The target was a cell wall hydrolase from Rhodospirillales.

Target sequence: MRCLALNVYFEARGEPLKGRYAVAAVTLNRVASPDFPNTICQVVLQGVEYGRDRCQFSWVCDGRSDHPSDVKAWRSARNVALNTLFRKPPDPTKGALCFHATRVRPAWSRVMVRVVRIGRHIYYRQPTTVAQDNHAPPS

Starting nanobody, numbered sequentially rather than by an antibody scheme: EVQLVESGGGQVETGGSLRLSCQASGSTYNILSEAWFRQRPGKEREFVATISTRTGRTTYGSSVKGRFTISRDNAKSTVYLQMNSLKPEDTAVYYCYAFIFQPDSWGQGTQVTVSS

All structures and changes in binding described here came from computational prediction, with nothing measured at the bench.

The first candidate put phenylalanine in place of the nanobody's Leu32, which lay against target Asp35, and aspartate in place of Ala35, which grazed target Val111. It was expected to be a much weaker binder. No reliable complex emerged, and a charge beside that hydrophobic valine may have been costly.

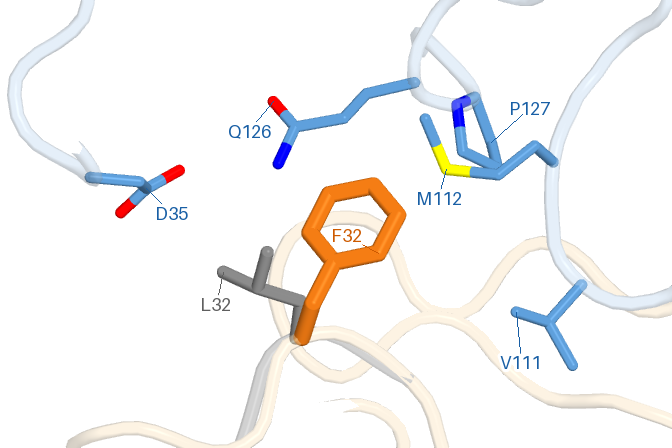
Phenylalanine in place of Leu32 near target Asp35, overlaid on the parent pose, with the old side chain gray, the new one orange and target residues blue. Only one of the repeated predictions is pictured each time, with dashes for its possible hydrogen bonds; some don't hold up in repeat predictions, and the text doesn't count them.

Candidate 2 had aspartate in place of Thr55, isoleucine in place of Tyr97 and tyrosine in place of Phe101. Thr55 had touched target Thr128 and Thr129, and Phe101 target Phe36. Tyr97 had rested on target Ala107, Trp108 and Val111, hydrogen bonding to the Trp108 backbone. Much weaker binding was predicted, with no dependable pose. Isoleucine could not supply that hydrogen bond, one possible cause.

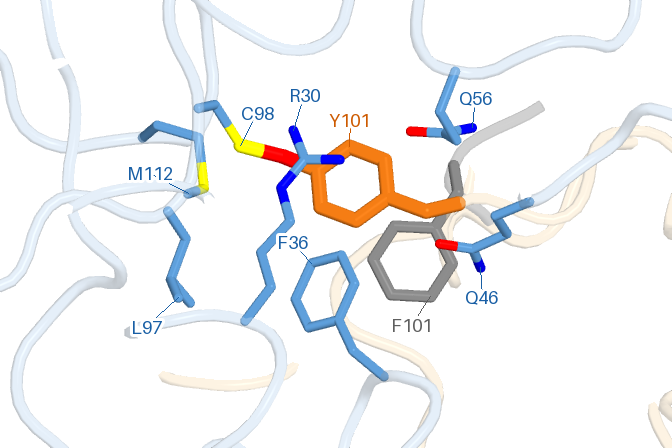
Tyrosine in place of Phe101, near target Phe36 and Gln56.

Next came asparagine in place of Ser33 and serine in place of Thr50, where both originals touched target Val111, and phenylalanine in place of Arg54, which formed a salt bridge with target Asp35. The expectation was a far weaker binder. Its placement was uncertain, perhaps partly because the charge pair was gone.

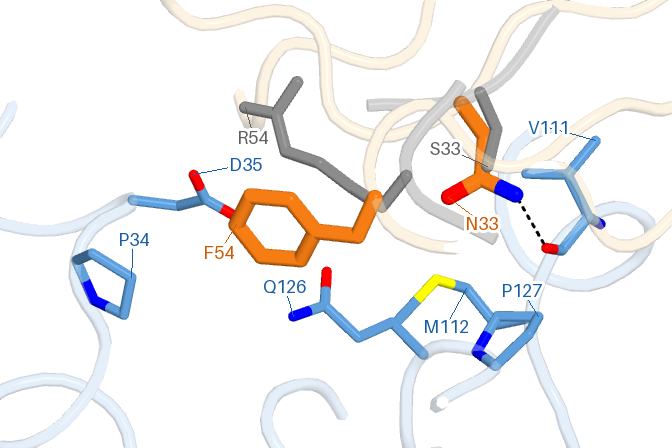
Phenylalanine in place of Arg54 and asparagine in place of Ser33, with target Asp35 and Val111.

Candidate 4 carried phenylalanine in place of Tyr97, histidine in place of Phe101 and tyrosine in place of Gln102. The old residues had met the target's Ala107–Val111 stretch, Phe36 and Arg54, respectively. Predicted binding fell sharply, and no convincing pose was found. Keeping a ring at 97 without its hydroxyl may have been insufficient, though the other substitutions could equally have been responsible.

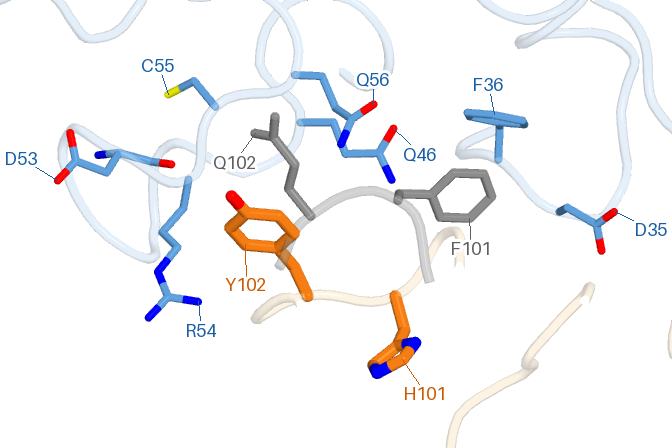
Tyrosine in place of Gln102 and histidine in place of Phe101, overlaid on the parent pose near target Phe36 and Arg54.

Candidate 5 used lysine in place of Arg54, the partner of target Asp35, tryptophan in place of Thr59, which had no stable contact, and leucine in place of Phe101, which touched target Phe36. It was expected to be a stronger binder and became the parent sequence. Lys54 kept the salt bridge, and Leu101 met target Phe36 and Gln56. Trp59 covered target Val111, Met112 and Pro127 and hydrogen bonded to the target's Arg110 backbone. This added nonpolar coverage plausibly helped.

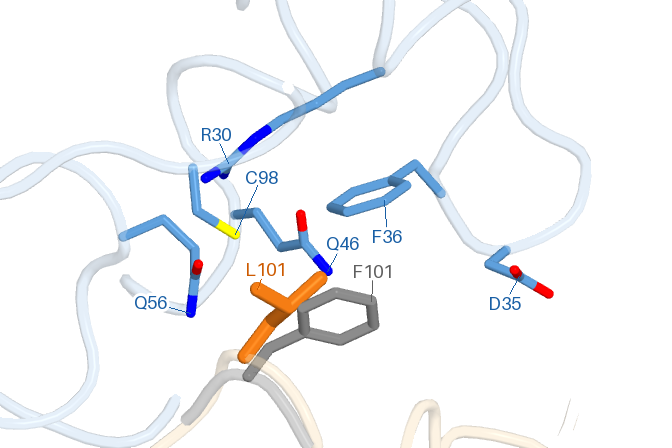
Leucine in place of Phe101, near target Phe36 and Gln56.

Candidate 6 introduced glycine in place of Tyr29, which had no lasting contact, tyrosine in place of Leu32, beside target Asp35, and arginine in place of Gln102, which brushed target Gln56. A weaker binder was predicted. Gly29 made no steady contact, Tyr32 stayed on target Asp35, and Arg102 only skimmed target residues 53–58. Binder Arg57 lost a hydrogen bond to the target's Val130 backbone, but the contacts offered no clear explanation.

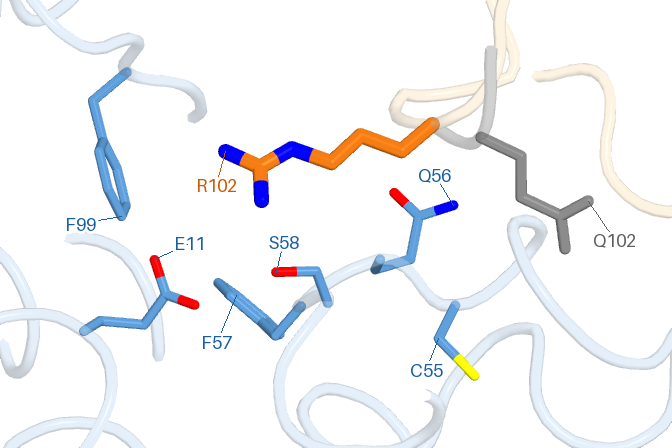
Arginine in place of Gln102 near target Gln56 and Ser58, with the parent overlaid on the new pose.

Leucine in place of Thr55, methionine in place of Trp59 and isoleucine in place of Tyr97 followed. The originals had touched the target's Thr128–Thr129 pair, Val111–Met112 patch and Trp108 region, respectively. This candidate was expected to bind far more weakly. It had no trustworthy pose, possibly because two aromatic anchors disappeared together.

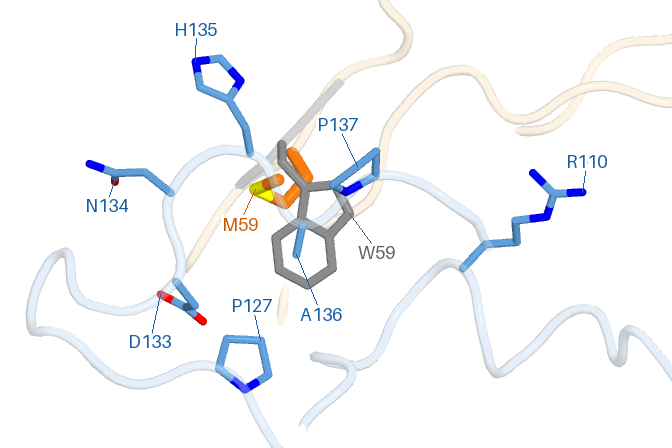
Methionine in place of Trp59, overlaid on the parent pose near target Arg110 and Pro127.

Candidate 8 combined tyrosine in place of Leu32, threonine in place of Ser52 and leucine in place of Ile100. Leu32 had touched target Asp35, Ser52 target Pro127, and Ile100 nothing consistently. The result was expected to be a much stronger binder and became the parent sequence. In a shifted pose, Tyr32 spanned target Asp35, Phe36 and Met112 and hydrogen bonded to target Gln126. Thr52 met target Asp35, and Leu100 reached target Cys98 and Trp108, while the Lys54 salt bridge disappeared. Tyr32 had also appeared in candidate 6, so the gain probably depended on the combination.

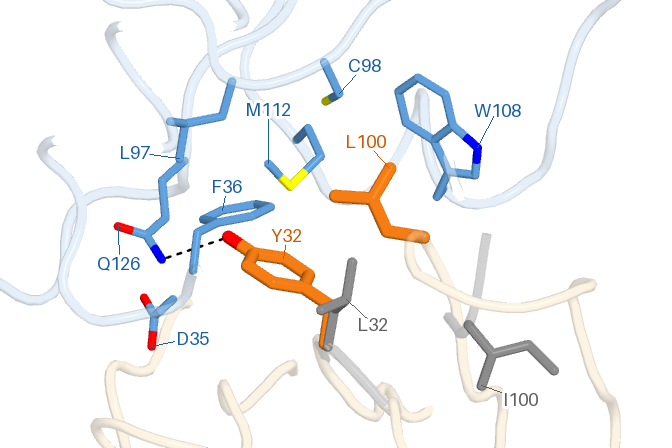
Tyrosine in place of Leu32 and leucine in place of Ile100 near target Phe36 and Trp108, with the earlier binder overlaid on the new pose.

Candidate 9 had glutamine in place of Asn30, serine in place of Arg57 and isoleucine in place of Trp59. Asn30 and Arg57 had hydrogen bonded to target Gln46 and Gln126, respectively, and Trp59 had covered target Val111 and Pro127. It was predicted to be a weaker binder. Gln30 moved to target Arg54, Ser57 lost contact, and Ile59 touched target Pro127 and Thr129. Lost hydrogen bonds and thinner coverage of target Val111 were likely contributors.

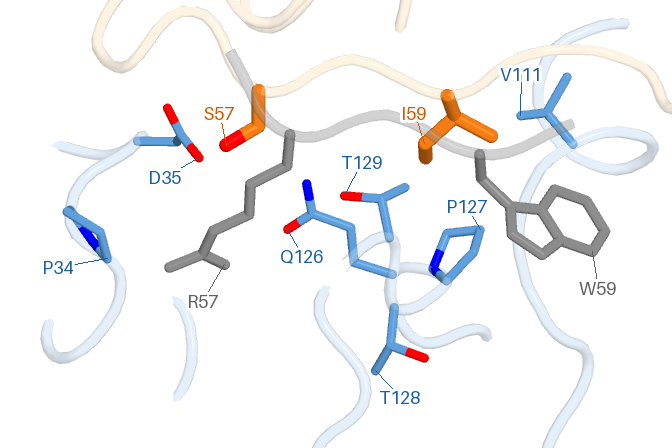
Isoleucine in place of Trp59 and serine in place of Arg57, with target Val111, Gln126 and Pro127.

Candidate 10 put leucine in place of Asn30, the partner of target Gln46, and serine in place of Thr55, which now nestled against target Pro34 and Asp35 and hydrogen bonded to the latter. Expected binding dropped steeply. Leu30 lay on target Tyr50 and Arg54, and Ser55 kept the hydrogen bonds but not the packing. Binder Trp59 also left target Val111. These changes seemed modest for so large a drop.

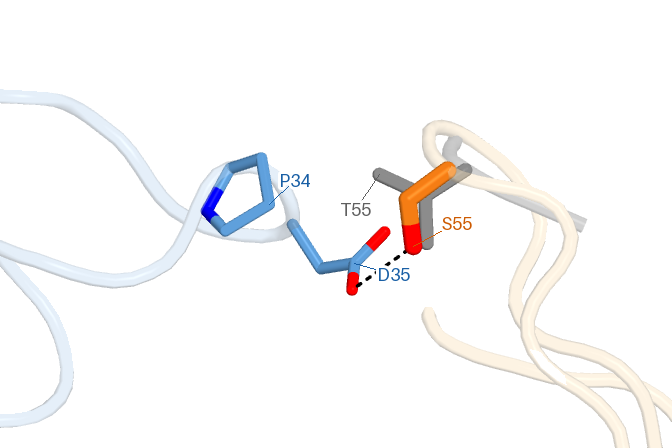
Serine in place of Thr55, beside target Pro34 and Asp35.

Glycine in place of Asn30 and histidine in place of Tyr32 came next, at positions that hydrogen bonded to target Gln46 and Gln126, respectively. The prediction was a weaker binder. Gly30 merely grazed target Tyr50, while His32 kept target Asp35 and Phe36 but missed Met112 and Gln126, suggesting that the smaller ring lacked the reach.

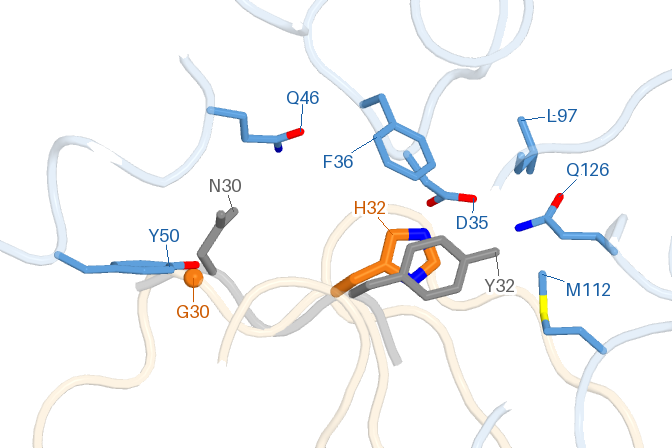
Histidine in place of Tyr32 and glycine in place of Asn30, with target Phe36, Gln46 and Gln126.

Candidate 12 carried glutamate in place of Tyr29, asparagine in place of Thr55 and tyrosine in place of Arg57. These residues had engaged target Tyr50, Asp35 and Gln126, respectively. It was expected to be a far weaker binder. The pose moved, leaving Glu29 without a steady partner, Asn55 hardly in contact and Tyr57 on target residues 128–130. Losing the hold on target Asp35 and Phe36 may have mattered.

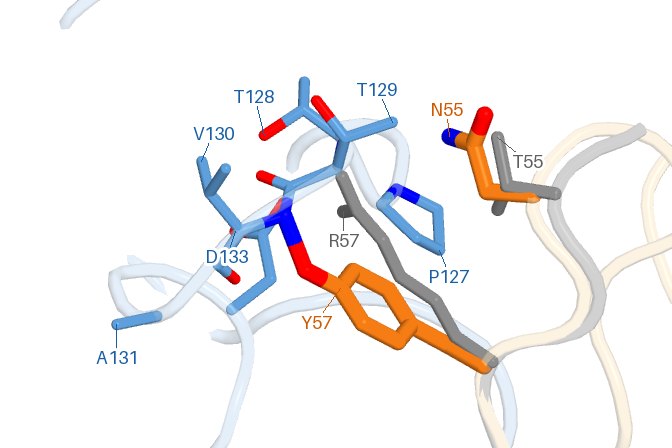
Tyrosine in place of Arg57 and asparagine in place of Thr55 near target Thr128 and Thr129, with the parent overlaid on the new pose.

Candidate 13 had asparagine in place of Tyr97, phenylalanine in place of Leu101 and isoleucine in place of Pro103. Tyr97 had rested on target Ala107 and Trp108, Leu101 on target Phe36, Gln46 and Gln56, and Pro103 only lightly on target Asp53. Binding was predicted to be much weaker. The complex could not be placed reliably, as with every earlier replacement of Tyr97, although none changed that residue alone.

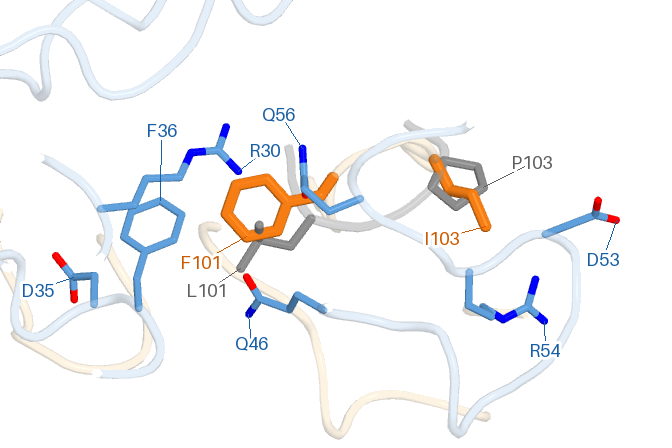
Phenylalanine in place of Leu101 and isoleucine in place of Pro103, overlaid on the parent pose near target Phe36 and Asp53.

Candidate 14 paired glycine in place of Tyr29, which lay against target Tyr50, with leucine in place of Ser33, which no longer had a steady contact. A stronger binder was expected, and this became the parent sequence. Leu33 reached target Val111, a natural hydrophobic partner. Gly29 scarcely touched target Tyr50, but binder Asn30 took up that contact, perhaps compensating for the missing ring.

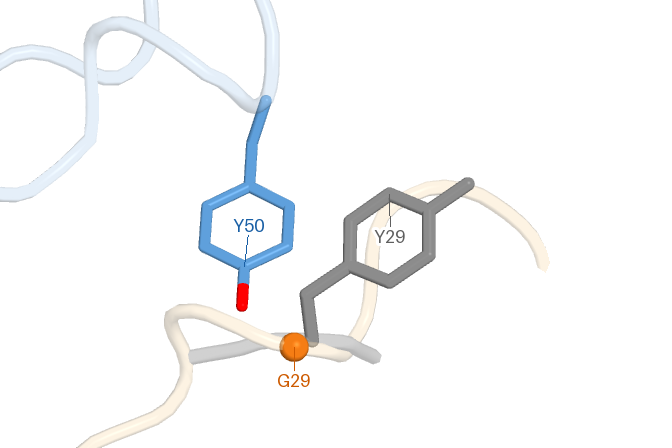
Glycine in place of Tyr29, beside target Tyr50.

Candidate 15 used isoleucine in place of Thr28, leucine in place of Asn30 and arginine in place of Gln102. Thr28 had no regular contact, and Gln102 skimmed the target around Gln56. Asn30 had touched target Tyr50 and hydrogen bonded to target Gln46 and the Arg54 backbone. Predicted binding was essentially unchanged, and the parent sequence stayed. Ile28 remained unengaged, Leu30 lay on target Tyr50 and Arg54, and Arg102 met target Ser58. New packing may have offset the lost hydrogen bonds.

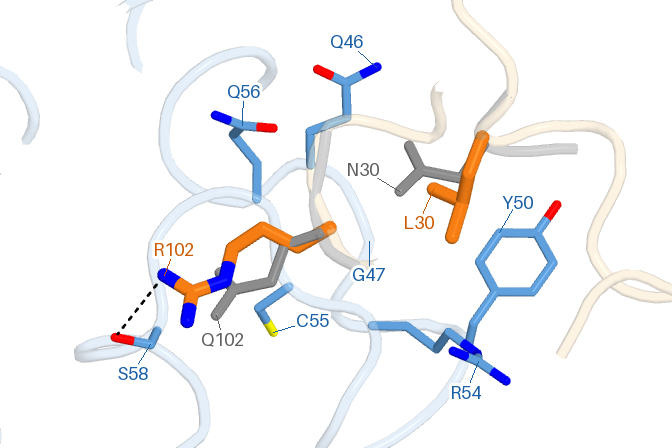
Arginine in place of Gln102 and leucine in place of Asn30, with target Tyr50, Arg54 and Ser58.

Candidate 16 repeated leucine in place of Asn30 and arginine in place of Gln102, adding serine in place of Thr55, the neighbor of target Pro34 and Asp35. It was expected to bind about as well as the parent sequence, which was retained. Leu30 sat as before, and Ser55 kept target Pro34 and the hydrogen bonds to Asp35. Arg102 touched target Cys55, Gln56 and Ser58 and hydrogen bonded to the Asp53 backbone. The contrast with candidate 10 suggested that the cost of Leu30 and Ser55 depended on the surrounding sequence.

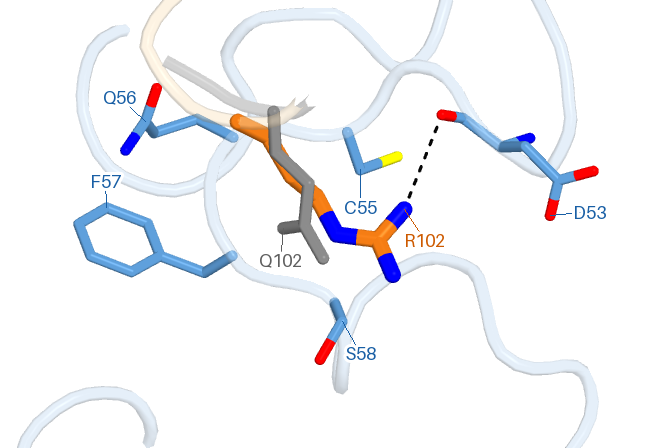
Arginine in place of Gln102, near target Asp53, Gln56 and Ser58.

Candidate 17 put histidine in place of Tyr32, which bridged target Asp35, Phe36, Met112 and Gln126, and serine in place of Thr52, which touched target Asp35. It was expected to be a much weaker binder. No credible pose remained, possibly because both substitutions trimmed side chains at the same target loop.

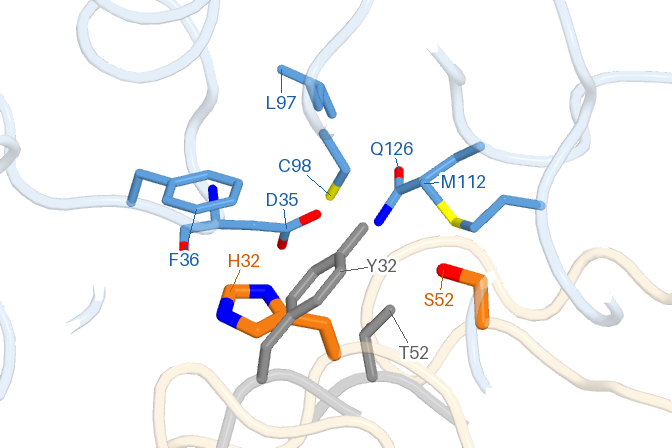
Histidine in place of Tyr32 and serine in place of Thr52, with target Asp35, Phe36 and Gln126.

The best design was candidate 14, which had a confidently modelled interface and was expected to be a much stronger binder than the starting nanobody. It carried the substitutions of candidates 5, 8 and 14.

Final sequence: EVQLVESGGGQVETGGSLRLSCQASGSTGNIYLEAWFRQRPGKEREFVATITTKTGRTWYGSSVKGRFTISRDNAKSTVYLQMNSLKPEDTAVYYCYAFLLQPDSWGQGTQVTVSS

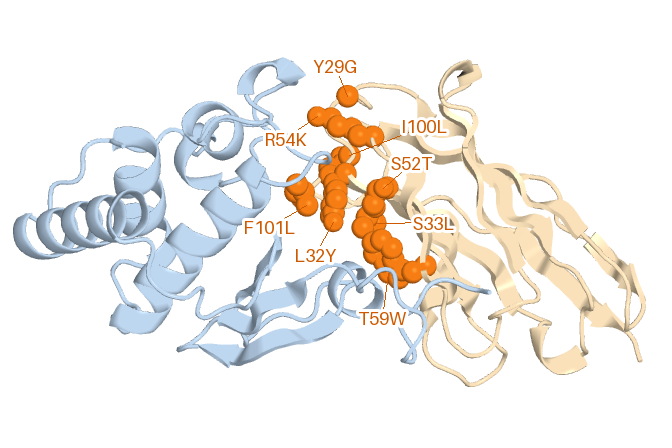
The final complex, with the target pale blue, the binder pale orange and side chains that differ from the start as orange spheres.

The predictions favored hydrophobic and aromatic coverage of the target's Ala107–Met112 stretch, supplied by binder Leu33, Phe37, Phe47, Trp59, Tyr97 and Phe99. At 59 and 97, they favored large rings that could also hydrogen bond to the target backbone. The target's Pro34–Phe36 loop was best served by a far-reaching tyrosine at binder position 32, small hydroxyl-bearing residues at 52 and 55, and leucine at 101. Binder Arg57 added hydrogen bonds to the target backbone at Pro127 and Thr128, while positions 28, 30 and 102 tolerated change in some combinations, and a salt bridge from 54 appeared dispensable. The predictions argued against replacing Tyr97, shrinking Trp59 or Tyr32, or placing charge beside target Val111, though each lesson came from substitutions made in groups.